The binder covers a mixed surface on a BrxA/BrxB family bacilliredoxin from Rhodohalobacter. Helices supply greasy side chains alongside acidic and basic ones, a strand offers its backbone, and several loops frame the rest, including the acidic end of the chain shown. The binder is an antibody Fv made of a heavy (VH) and a light (VL) variable domain. Every structure described here, and every gain, loss or absence of effect, was computed, not measured.

Target sequence: MQFGFGVGPDTSWMREELTDLGVEELKTPEDVDRIMKEYNQGTMLMVINSVCGCAAGNARPAVGLSLEKAENKPNHMVTVFAGQDKEATARAREYFSEYPPSSPAFAFFVDGEIKAMIPRHRIEGRTKEEVAEDLLMVYNAFSGEDAE

Starting design, VH and VL: VH: DVQLQESGPSLVKPSQTLSLTCSVTGDTRGILLLSWIRKFPGNRLEYMGYVFDSGSKSYNPSLKSRISITRDTSKNQYYLDLNSVTTEDTATYYCANLYRGYWGQGTLVTVSA VL: DIVLTQSPATLSVTPGNSVSLSCRASQSVGTQFHWYQQKSHESPRLLIKAASTRASGIPSRFSGSGSGTDFTLSINSVETEDFGMYFCQQLRYGPSTFGGGTKLEIK

A model of the two together, with the target as the first chain:
Amino acid sequence: MQFGFGVGPDTSWMREELTDLGVEELKTPEDVDRIMKEYNQGTMLMVINSVCGCAAGNARPAVGLSLEKAENKPNHMVTVFAGQDKEATARAREYFSEYPPSSPAFAFFVDGEIKAMIPRHRIEGRTKEEVAEDLLMVYNAFSGEDAE
Amino acid sequence: DVQLQESGPSLVKPSQTLSLTCSVTGDTRGILLLSWIRKFPGNRLEYMGYVFDSGSKSYNPSLKSRISITRDTSKNQYYLDLNSVTTEDTATYYCANLYRGYWGQGTLVTVSA
Amino acid sequence: DIVLTQSPATLSVTPGNSVSLSCRASQSVGTQFHWYQQKSHESPRLLIKAASTRASGIPSRFSGSGSGTDFTLSINSVETEDFGMYFCQQLRYGPSTFGGGTKLEIK
């Protein structure tokens, strides 16, 4: 039965592709501030999620592939949804304001400080496997050793 | 379709700074970070360090007091400075992305009076 | 630092025969481990990534196996173009380290 209650444009599946992997969703500026304070030790992957095709075809699938192959997983994984959760996204970007806004994107933190950024232009036009390899490269670069 | 090329002096005197440039051409999306590696006489390879295009960097602890790795993203160039060289720093120097397997041609640097 | 010990140091083979090259790590590096070939006057060429995955363009006669501390590069039916140096590398722990190499030469 579909009359009177049609499903409008729905971003739930875009969120679920990440949350099903254990990525914690940050929907408010307060969520962002809390996790930046709480996850200030170890490594953290922040996924800047997006409705765009390269997020759907490349960025989000690459997270899953990277976790299947990772021996050096991030200690924490979080996401903000650009264009949907605008205030949370803006707040997150204040923690790495030296980088231009970009979505989809990956920001990687070590001990609360940004250490790597994979912006849209390194995701768009590439396969999910290539993007996953970039994620693995980042995980390995800051893994196991005391991150500086 | 990525090309890496090292350039710089082939001869450096002891106590001076060795300075090299790595120029990247082609599809630079394949280079997220750039590493420097050197190969000594006798075929021993030593990882020196890396820099991300974001500016984040890491150095081999054995070189930490003498090494600087930097980049200029507008030129697609990466730089190695190694201070206070001795004859033991004579080697072929490579720039590379070790995870994707892209390597420059290598440049021999001799440290000699 | 993780020490990688390659053996043998030199391996002489007649083309057409098969060989195995060994690399042992001083502690477990999981599968964060690569094999390279380097011929005279050339840059290293990535052969095997992640212990067992052939890099793009590498012939199927090359294969890698192992995990943890013991790794093997196998070359089935060696061809004359395969002679040169072979290096292993670990990327699990910083600083990344390389083995001392195995020279593959014609018998």

Residues are numbered sequentially along each chain shown, not by an antibody scheme. In the starting design, VH covered most of the site. Its Asp53 formed a salt bridge with target Arg122, and Arg100 formed others with target Glu133 and Asp134. Leu32, Leu33, Phe52 and Tyr99 packed against target residues such as Ile118, Met137, Val138 and Phe142, while Ser54 and Ser56 hydrogen-bonded to the backbone of target Lys115. VL held the edge: Thr31 and Gln32 met target Glu71, Lys49 paired with target Glu133, and Arg92 reached target Asn72.

### Mutant 1: VL Tyr93Asn

This replacement exchanged a large aromatic residue in CDR-L3 for a small polar one. Tyr93 had made only slight contact with target Glu145. Predicted binding was improved, and Asn93 was carried into the working design. Asn93 itself made no steady contact, but VL Gln32 now packed against target Asn140. Little was lost with the ring, and the smaller side chain may have suited this loop better.

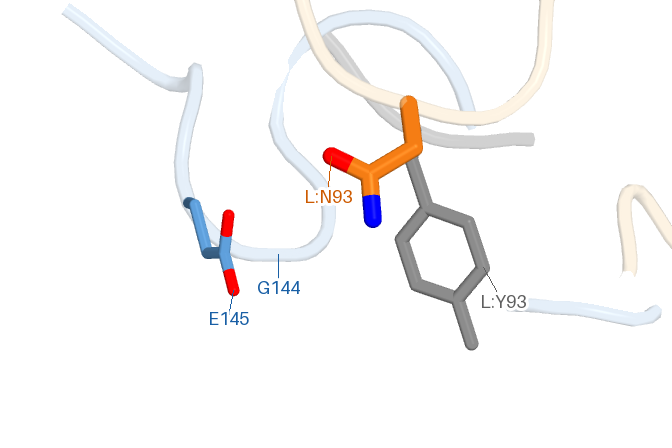
VL Tyr93Asn, with the old side chain in gray, the new one in orange and target Gly144 and Glu145 in blue. Only one of the repeated predictions is pictured each time, with dashes for its possible hydrogen bonds; the text counts only contacts that most of the models share.

### Mutant 2: VH Gly30Arg/Leu98Asn

Two VH replacements came together. Gly30, in CDR-H1, lightly touched target Arg122 and Arg126; Leu98, in CDR-H3, had no steady contact with the target. Predicted binding was greatly reduced, and the working design was kept. The model did not settle on a reliable placement for the mutant, so no new contacts could be read. Adding a positive charge near two target arginines may have been unfavorable, but the pair does not show which replacement did the harm.

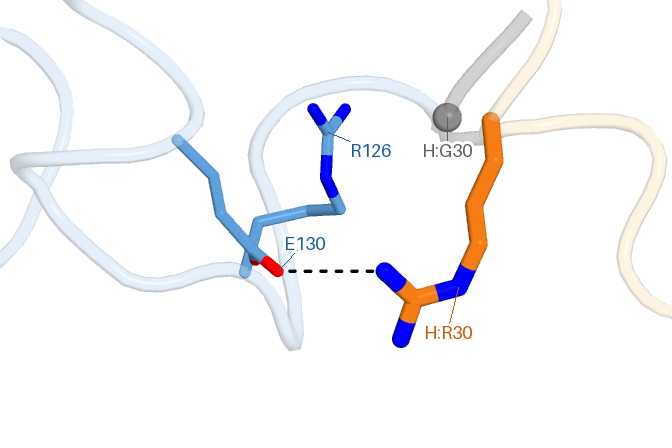
VH Gly30Arg, drawn with target Arg126 and Glu130.

### Mutant 3: VL Lys49Ile

Lys49 lies in the VL framework, where its positive charge formed a salt bridge with target Glu133. The replacement put an uncharged, greasy side chain in its place. The result was a large predicted loss of binding, and Lys49 stayed. No dependable pose emerged for the mutant. The likely reason is simple: isoleucine cannot pair with an acidic residue.

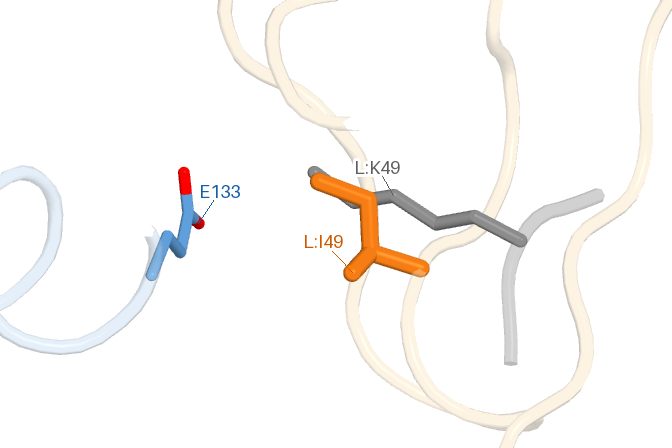
VL Lys49Ile, drawn with target Glu133.

### Mutant 4: VL Thr31Tyr

Thr31, in CDR-L1, met target Glu71 in three ways: a hydrogen bond from its backbone, another from its side chain, and packing. Tyrosine kept a hydroxyl but added a bulky ring. Predicted binding was reduced, so threonine was retained. Only the backbone hydrogen bond to Glu71 survived. The larger side chain was probably a poorer fit for this close contact.

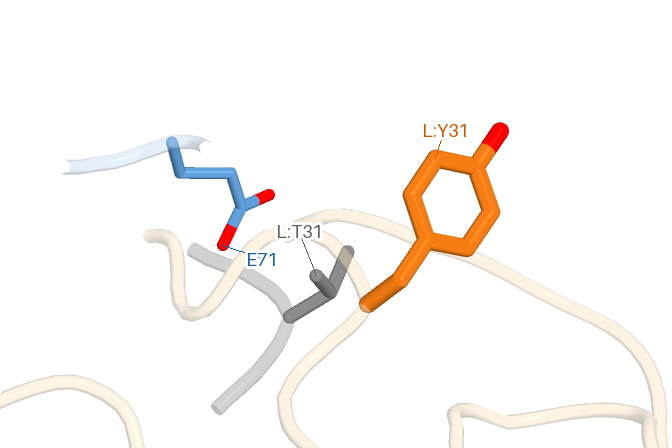
VL Thr31Tyr, drawn with target Glu71.

### Mutant 5: VH Gly30Arg with VL Gly94Ile

VH Gly30Arg was tried again, now beside a replacement in CDR-L3. Gly30 still lightly touched target Arg122 and Arg126, and VL Gly94 had no steady contact. Predicted binding fell sharply, and neither replacement was kept. Once more the mutant had no trustworthy placement, so its contacts cannot explain the loss, nor can the two changes be separated.

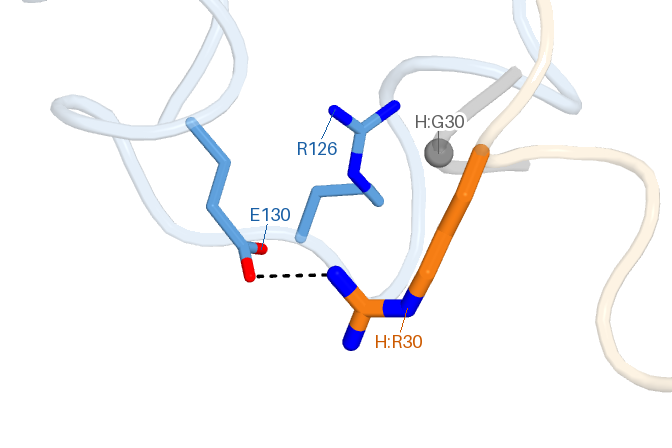
VH Gly30Arg from the paired mutant, drawn with target Arg126 and Glu130.

### Mutant 6: VH Leu32Phe with VL Gly30Ser

In CDR-H1, Leu32 packed on target Ile118 and Asp134; phenylalanine offered a larger greasy surface. In CDR-L1, Gly30 lightly touched target Glu71, and serine brought a hydroxyl. Predicted binding was reduced, and the working design stood. Yet the contacts had multiplied: Phe32 packed on target Arg122, Met137 and Val138 as well as the earlier two residues, and Ser30 packed on Glu71 and hydrogen-bonded to it. The contacts do not explain the loss, and the replacements were not tested apart.

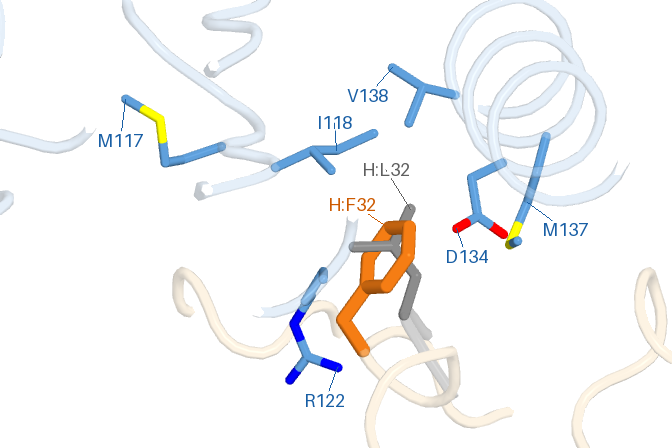
VH Leu32Phe, drawn with target Met117, Ile118, Arg122, Asp134, Met137 and Val138.

### Mutant 7: VL Val29Ala/Asn93Arg

Val29, in CDR-L1, lightly touched target Glu71, while Asn93, carried forward earlier, had no steady contact. The replacements trimmed the first side chain and gave the second length and a positive charge. Predicted binding was essentially unchanged, and neither was adopted. Ala29 kept the light touch on Glu71, and Arg93 only grazed target Gly144 and Asp146. The new charge apparently found no firm partner.

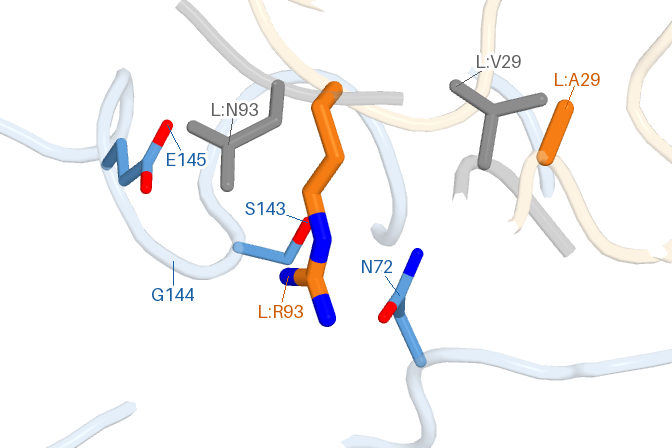
VL Asn93Arg and Val29Ala, drawn with target Asn72, Ser143, Gly144 and Glu145.

### Mutant 8: VH Ser54Gly

Ser54, in CDR-H2, packed on target Tyr99, and its side chain hydrogen-bonded to the backbone of Lys115. Glycine removed that side chain. Predicted binding was reduced, and serine was kept. Gly54 made only a faint contact with Tyr99. Elsewhere, VH Asp53 now packed on target Arg122 and VL Arg92 hydrogen-bonded to target Asn72, but these gains did not make up the difference. Loss of the serine hydroxyl is the likely cause.

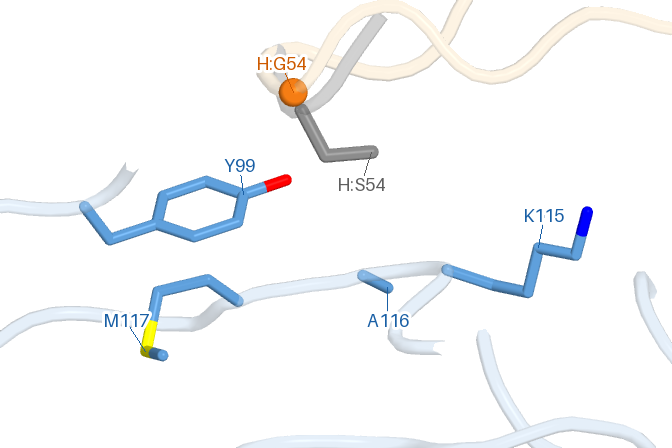
VH Ser54Gly, drawn with target Tyr99, Lys115, Ala116 and Met117.

### Mutant 9: VH Ser58Glu

Ser58, also in CDR-H2, had no steady contact with the target. The replacement swapped a small neutral side chain for a longer, negatively charged one. Predicted binding was reduced, and serine remained. Glu58 made no steady contact either, so the contact pattern offers no direct explanation. Repulsion from the acidic end of the target is possible.

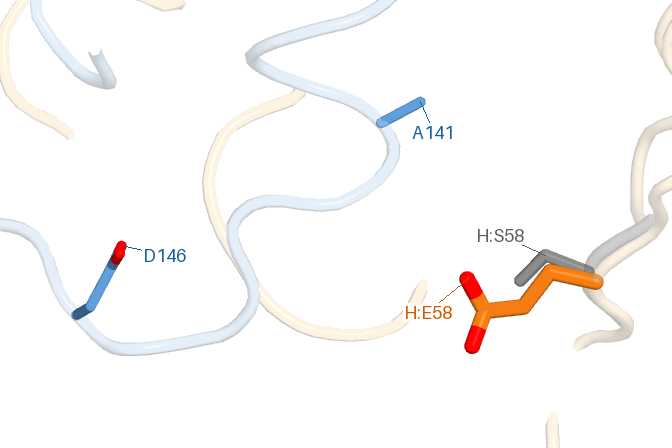
VH Ser58Glu, drawn with target Ala141 and Asp146.

### Mutant 10: VH Asp53Ser

Asp53 in CDR-H2 formed a salt bridge with target Arg122. Serine is smaller and polar but carries no charge. Predicted binding was greatly reduced, so the aspartate stayed in the working design. The mutant's pose was too uncertain to give contacts. Removing the negative charge opposite an arginine probably accounts for much of the loss.

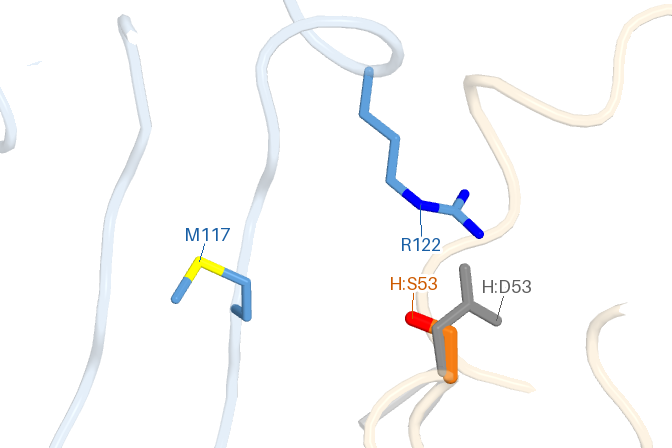
VH Asp53Ser, drawn with target Met117 and Arg122.

### Mutant 11: VH Asn97Ile

Asn97, in CDR-H3, made only light contact with target Met137. Isoleucine exchanged its polar side chain for a greasy one, which might seem suited to a methionine. The computed effect was a large reduction in predicted binding, and asparagine was retained. No reliable arrangement was found for the mutant. So slight an original contact does not explain so large a loss.

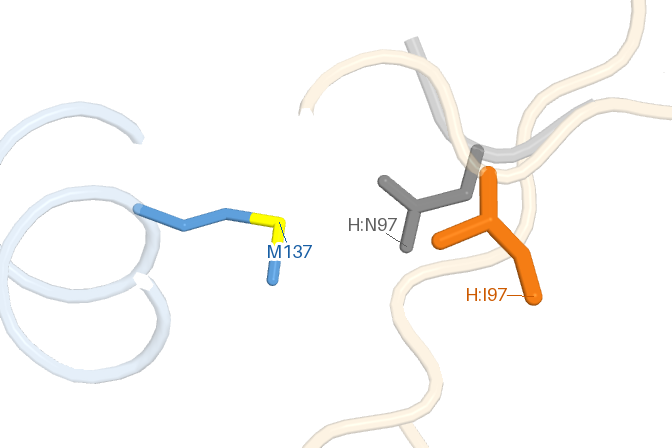
VH Asn97Ile, drawn with target Met137.

### Mutant 12: VH Gly30Arg/Ser56Thr with VL Leu91Tyr

Three replacements were combined. VH Gly30 lightly touched target Arg122 and Arg126. Ser56, in CDR-H2, hydrogen-bonded through its side chain to the backbone of Lys115 and packed on Phe142. VL Leu91, in CDR-L3, had no steady contact. Predicted binding was reduced, and none of the three was kept.

Each new residue nevertheless found a partner: Arg30 formed a salt bridge with target Glu130, Thr56 kept its hydrogen bond and packed on Lys115 and Phe142, and the backbone of Tyr91 hydrogen-bonded to Asn140. Against this, VH Thr28 lost its backbone hydrogen bond to Arg122, VL Gln32 its packing on Asn140, and VL Lys49 its salt bridge with Glu133. Those losses may have outweighed the gains, but no single replacement can be blamed.

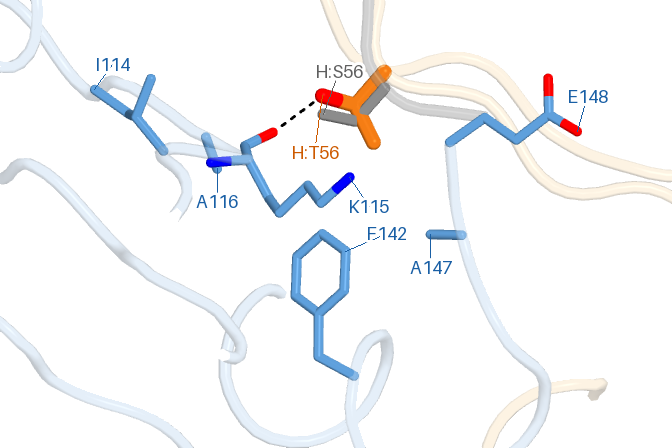
VH Ser56Thr, drawn with target Ile114, Lys115, Ala116, Phe142, Ala147 and Glu148.

### Mutant 13: VH Leu32Phe/Tyr99Ile

Leu32 packed on target Ile118 and Asp134, and Tyr99, in CDR-H3, packed on Met137. This mutant enlarged the first side chain and replaced the second, an aromatic residue, with a smaller aliphatic one. Predicted binding was greatly reduced, and both original residues stayed. The mutant lacked a credible pose. Loss of the tyrosine ring may have contributed, though Leu32Phe was present too.

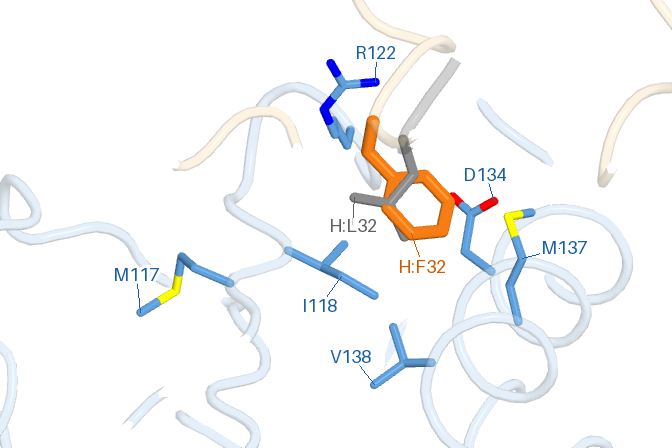
VH Leu32Phe, with the mutant laid onto the earlier design's pose, drawn with target Met117, Ile118, Arg122, Asp134, Met137 and Val138.

### Mutant 14: VL Thr31Ser/Leu91Tyr

Thr31 was still packed on target Glu71 and joined to it by backbone and side-chain hydrogen bonds; Leu91 had no steady contact. Serine kept the hydroxyl at position 31 in a smaller form, while tyrosine brought a polar aromatic group to position 91. Predicted binding was improved, and both replacements entered the working design.

Ser31 kept both hydrogen bonds to Glu71, and the backbone of Tyr91 gained one to Asn140. In VH, Leu32 shifted its packing from Ile118 towards Arg122 and Met137, and Arg29 reached the backbone of His121, while Thr28 and Arg100 each lost a hydrogen bond. The added VL bond may have helped, but the gain belongs to the pair.

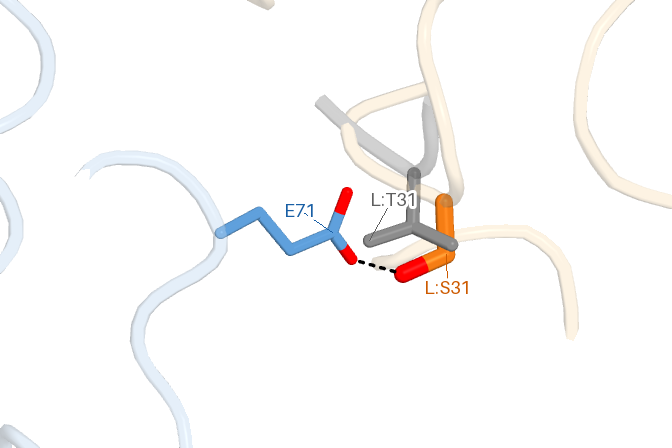
VL Thr31Ser, drawn with target Glu71.

### Mutant 15: VH Gly30Arg with VL Pro95Arg

Neither VH Gly30 nor VL Pro95, in CDR-L3, had a steady contact in the working design. Both replacements introduced a positive charge. Predicted binding was about the same, and neither was carried forward. Arg95 formed a salt bridge with target Asp146, whereas Arg30 only brushed Glu130. VH Tyr99 lost its packing on Glu133 and VL Ser31 its side-chain hydrogen bond to Glu71, which may have offset the new charge pairing.

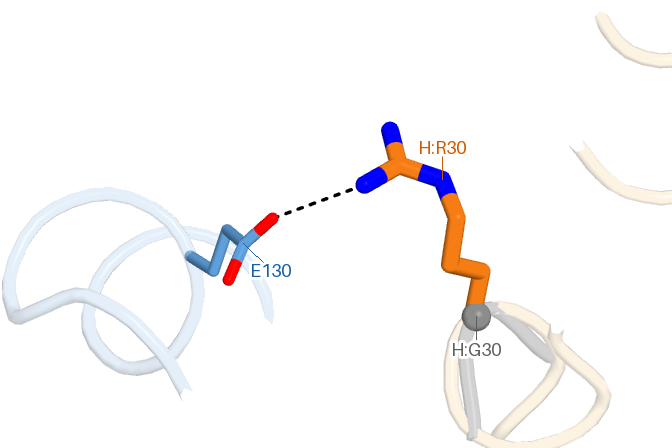
VH Gly30Arg, drawn with target Glu130.

### Mutant 16: VL Gly94Ile

Here the CDR-L3 replacement was tested alone. Gly94 lightly touched target Asn140 and Ala141. Predicted binding was greatly reduced, and glycine was kept. Ile94 did pack on Ala141, and VH Leu32, Leu33 and Arg100 gained contacts, but VH Arg29 lost its hydrogen bond to the backbone of His121 and VL Ser31 its backbone bond to Glu71. Isoleucine's bulk probably disturbed a spot where glycine fitted closely.

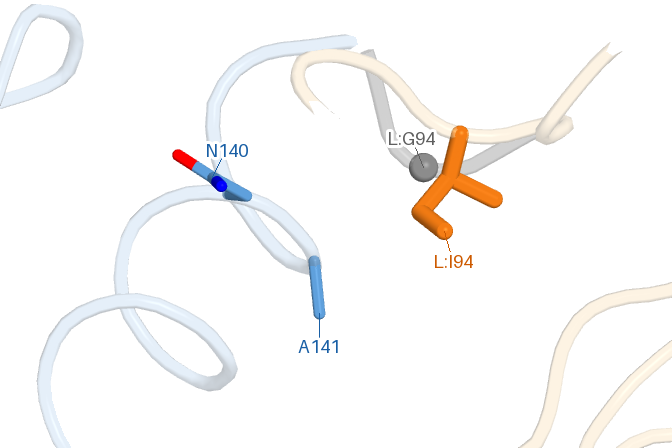
VL Gly94Ile, drawn with target Asn140 and Ala141.

### Mutant 17: VH Thr28Pro/Ser56Thr with VL Pro95Arg

VH Thr28, in CDR-H1, lightly touched target Arg122. Ser56 hydrogen-bonded to the backbone of Lys115 and packed on Lys115 and Phe142, and VL Pro95 had no steady contact. Predicted binding was improved, and all three replacements were carried forward.

Their own contacts changed little: Pro28 still grazed Arg122, Thr56 kept the serine's contacts, and Arg95 lightly touched Asp146. Nearby, VH Arg29 packed on Arg122 and the backbone of VL Gly94 hydrogen-bonded to Asn140, while VH Phe52 lost its packing on Ala116. A positive charge near the acidic end of the target may have helped, but the contributions were not separated.

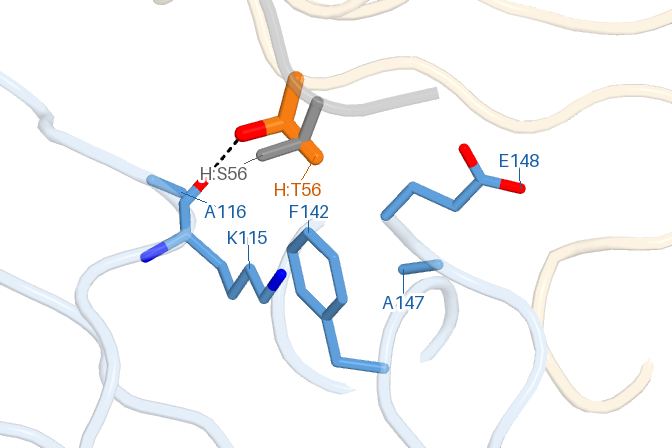
VH Ser56Thr, drawn with target Lys115, Ala116, Phe142, Ala147 and Glu148.

### The best design

The last mutant was the best overall, with predicted binding far better than that of the starting design. It carried VH Thr28Pro and Ser56Thr, and VL Thr31Ser, Leu91Tyr, Tyr93Asn and Pro95Arg.

Best design, VH and VL: VH: DVQLQESGPSLVKPSQTLSLTCSVTGDPRGILLLSWIRKFPGNRLEYMGYVFDSGTKSYNPSLKSRISITRDTSKNQYYLDLNSVTTEDTATYYCANLYRGYWGQGTLVTVSA VL: DIVLTQSPATLSVTPGNSVSLSCRASQSVGSQFHWYQQKSHESPRLLIKAASTRASGIPSRFSGSGSGTDFTLSINSVETEDFGMYFCQQYRNGRSTFGGGTKLEIK

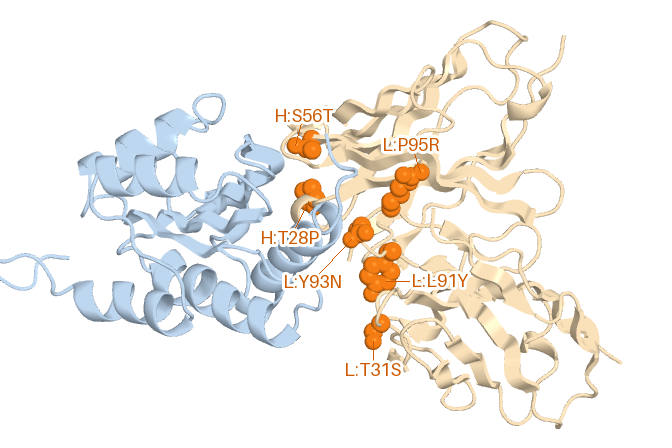
The whole final complex, with the target in pale blue, the binder in pale orange and the side chains that differ from the start as orange spheres.

### What this target wants from a binder

The predictions favored a negative charge opposite target Arg122, supplied by VH Asp53; serine there was heavily penalized. They also favored a small hydroxyl-bearing residue at VH 54, facing Tyr99 and the backbone of Lys115. At VH 56, serine and threonine made similar contacts, and threonine appeared in both a losing and a winning combination, so its own value is unsettled.

Around target Met137, the predictions favored keeping VH Leu32 and Tyr99, although neither was tested alone. VH Asn97 should also stay polar, for reasons the contacts do not reveal.

On the VL side, position 31 favored a small hydroxyl residue against Glu71, not tyrosine. Position 94 favored glycine and position 93 tolerated small or long polar side chains. Lysine was strongly preferred to isoleucine at position 49, even though its salt bridge with Glu133 is absent from the best design's listed contacts. Tyrosine at 91 and arginine at 95 remain promising but unproven alone.

The main things to avoid were bulk at VL 94, a greasy residue at VL 49, and a negative charge at VH 58. Arginine at VH 30 never accompanied a predicted gain, though it was always tested with other replacements.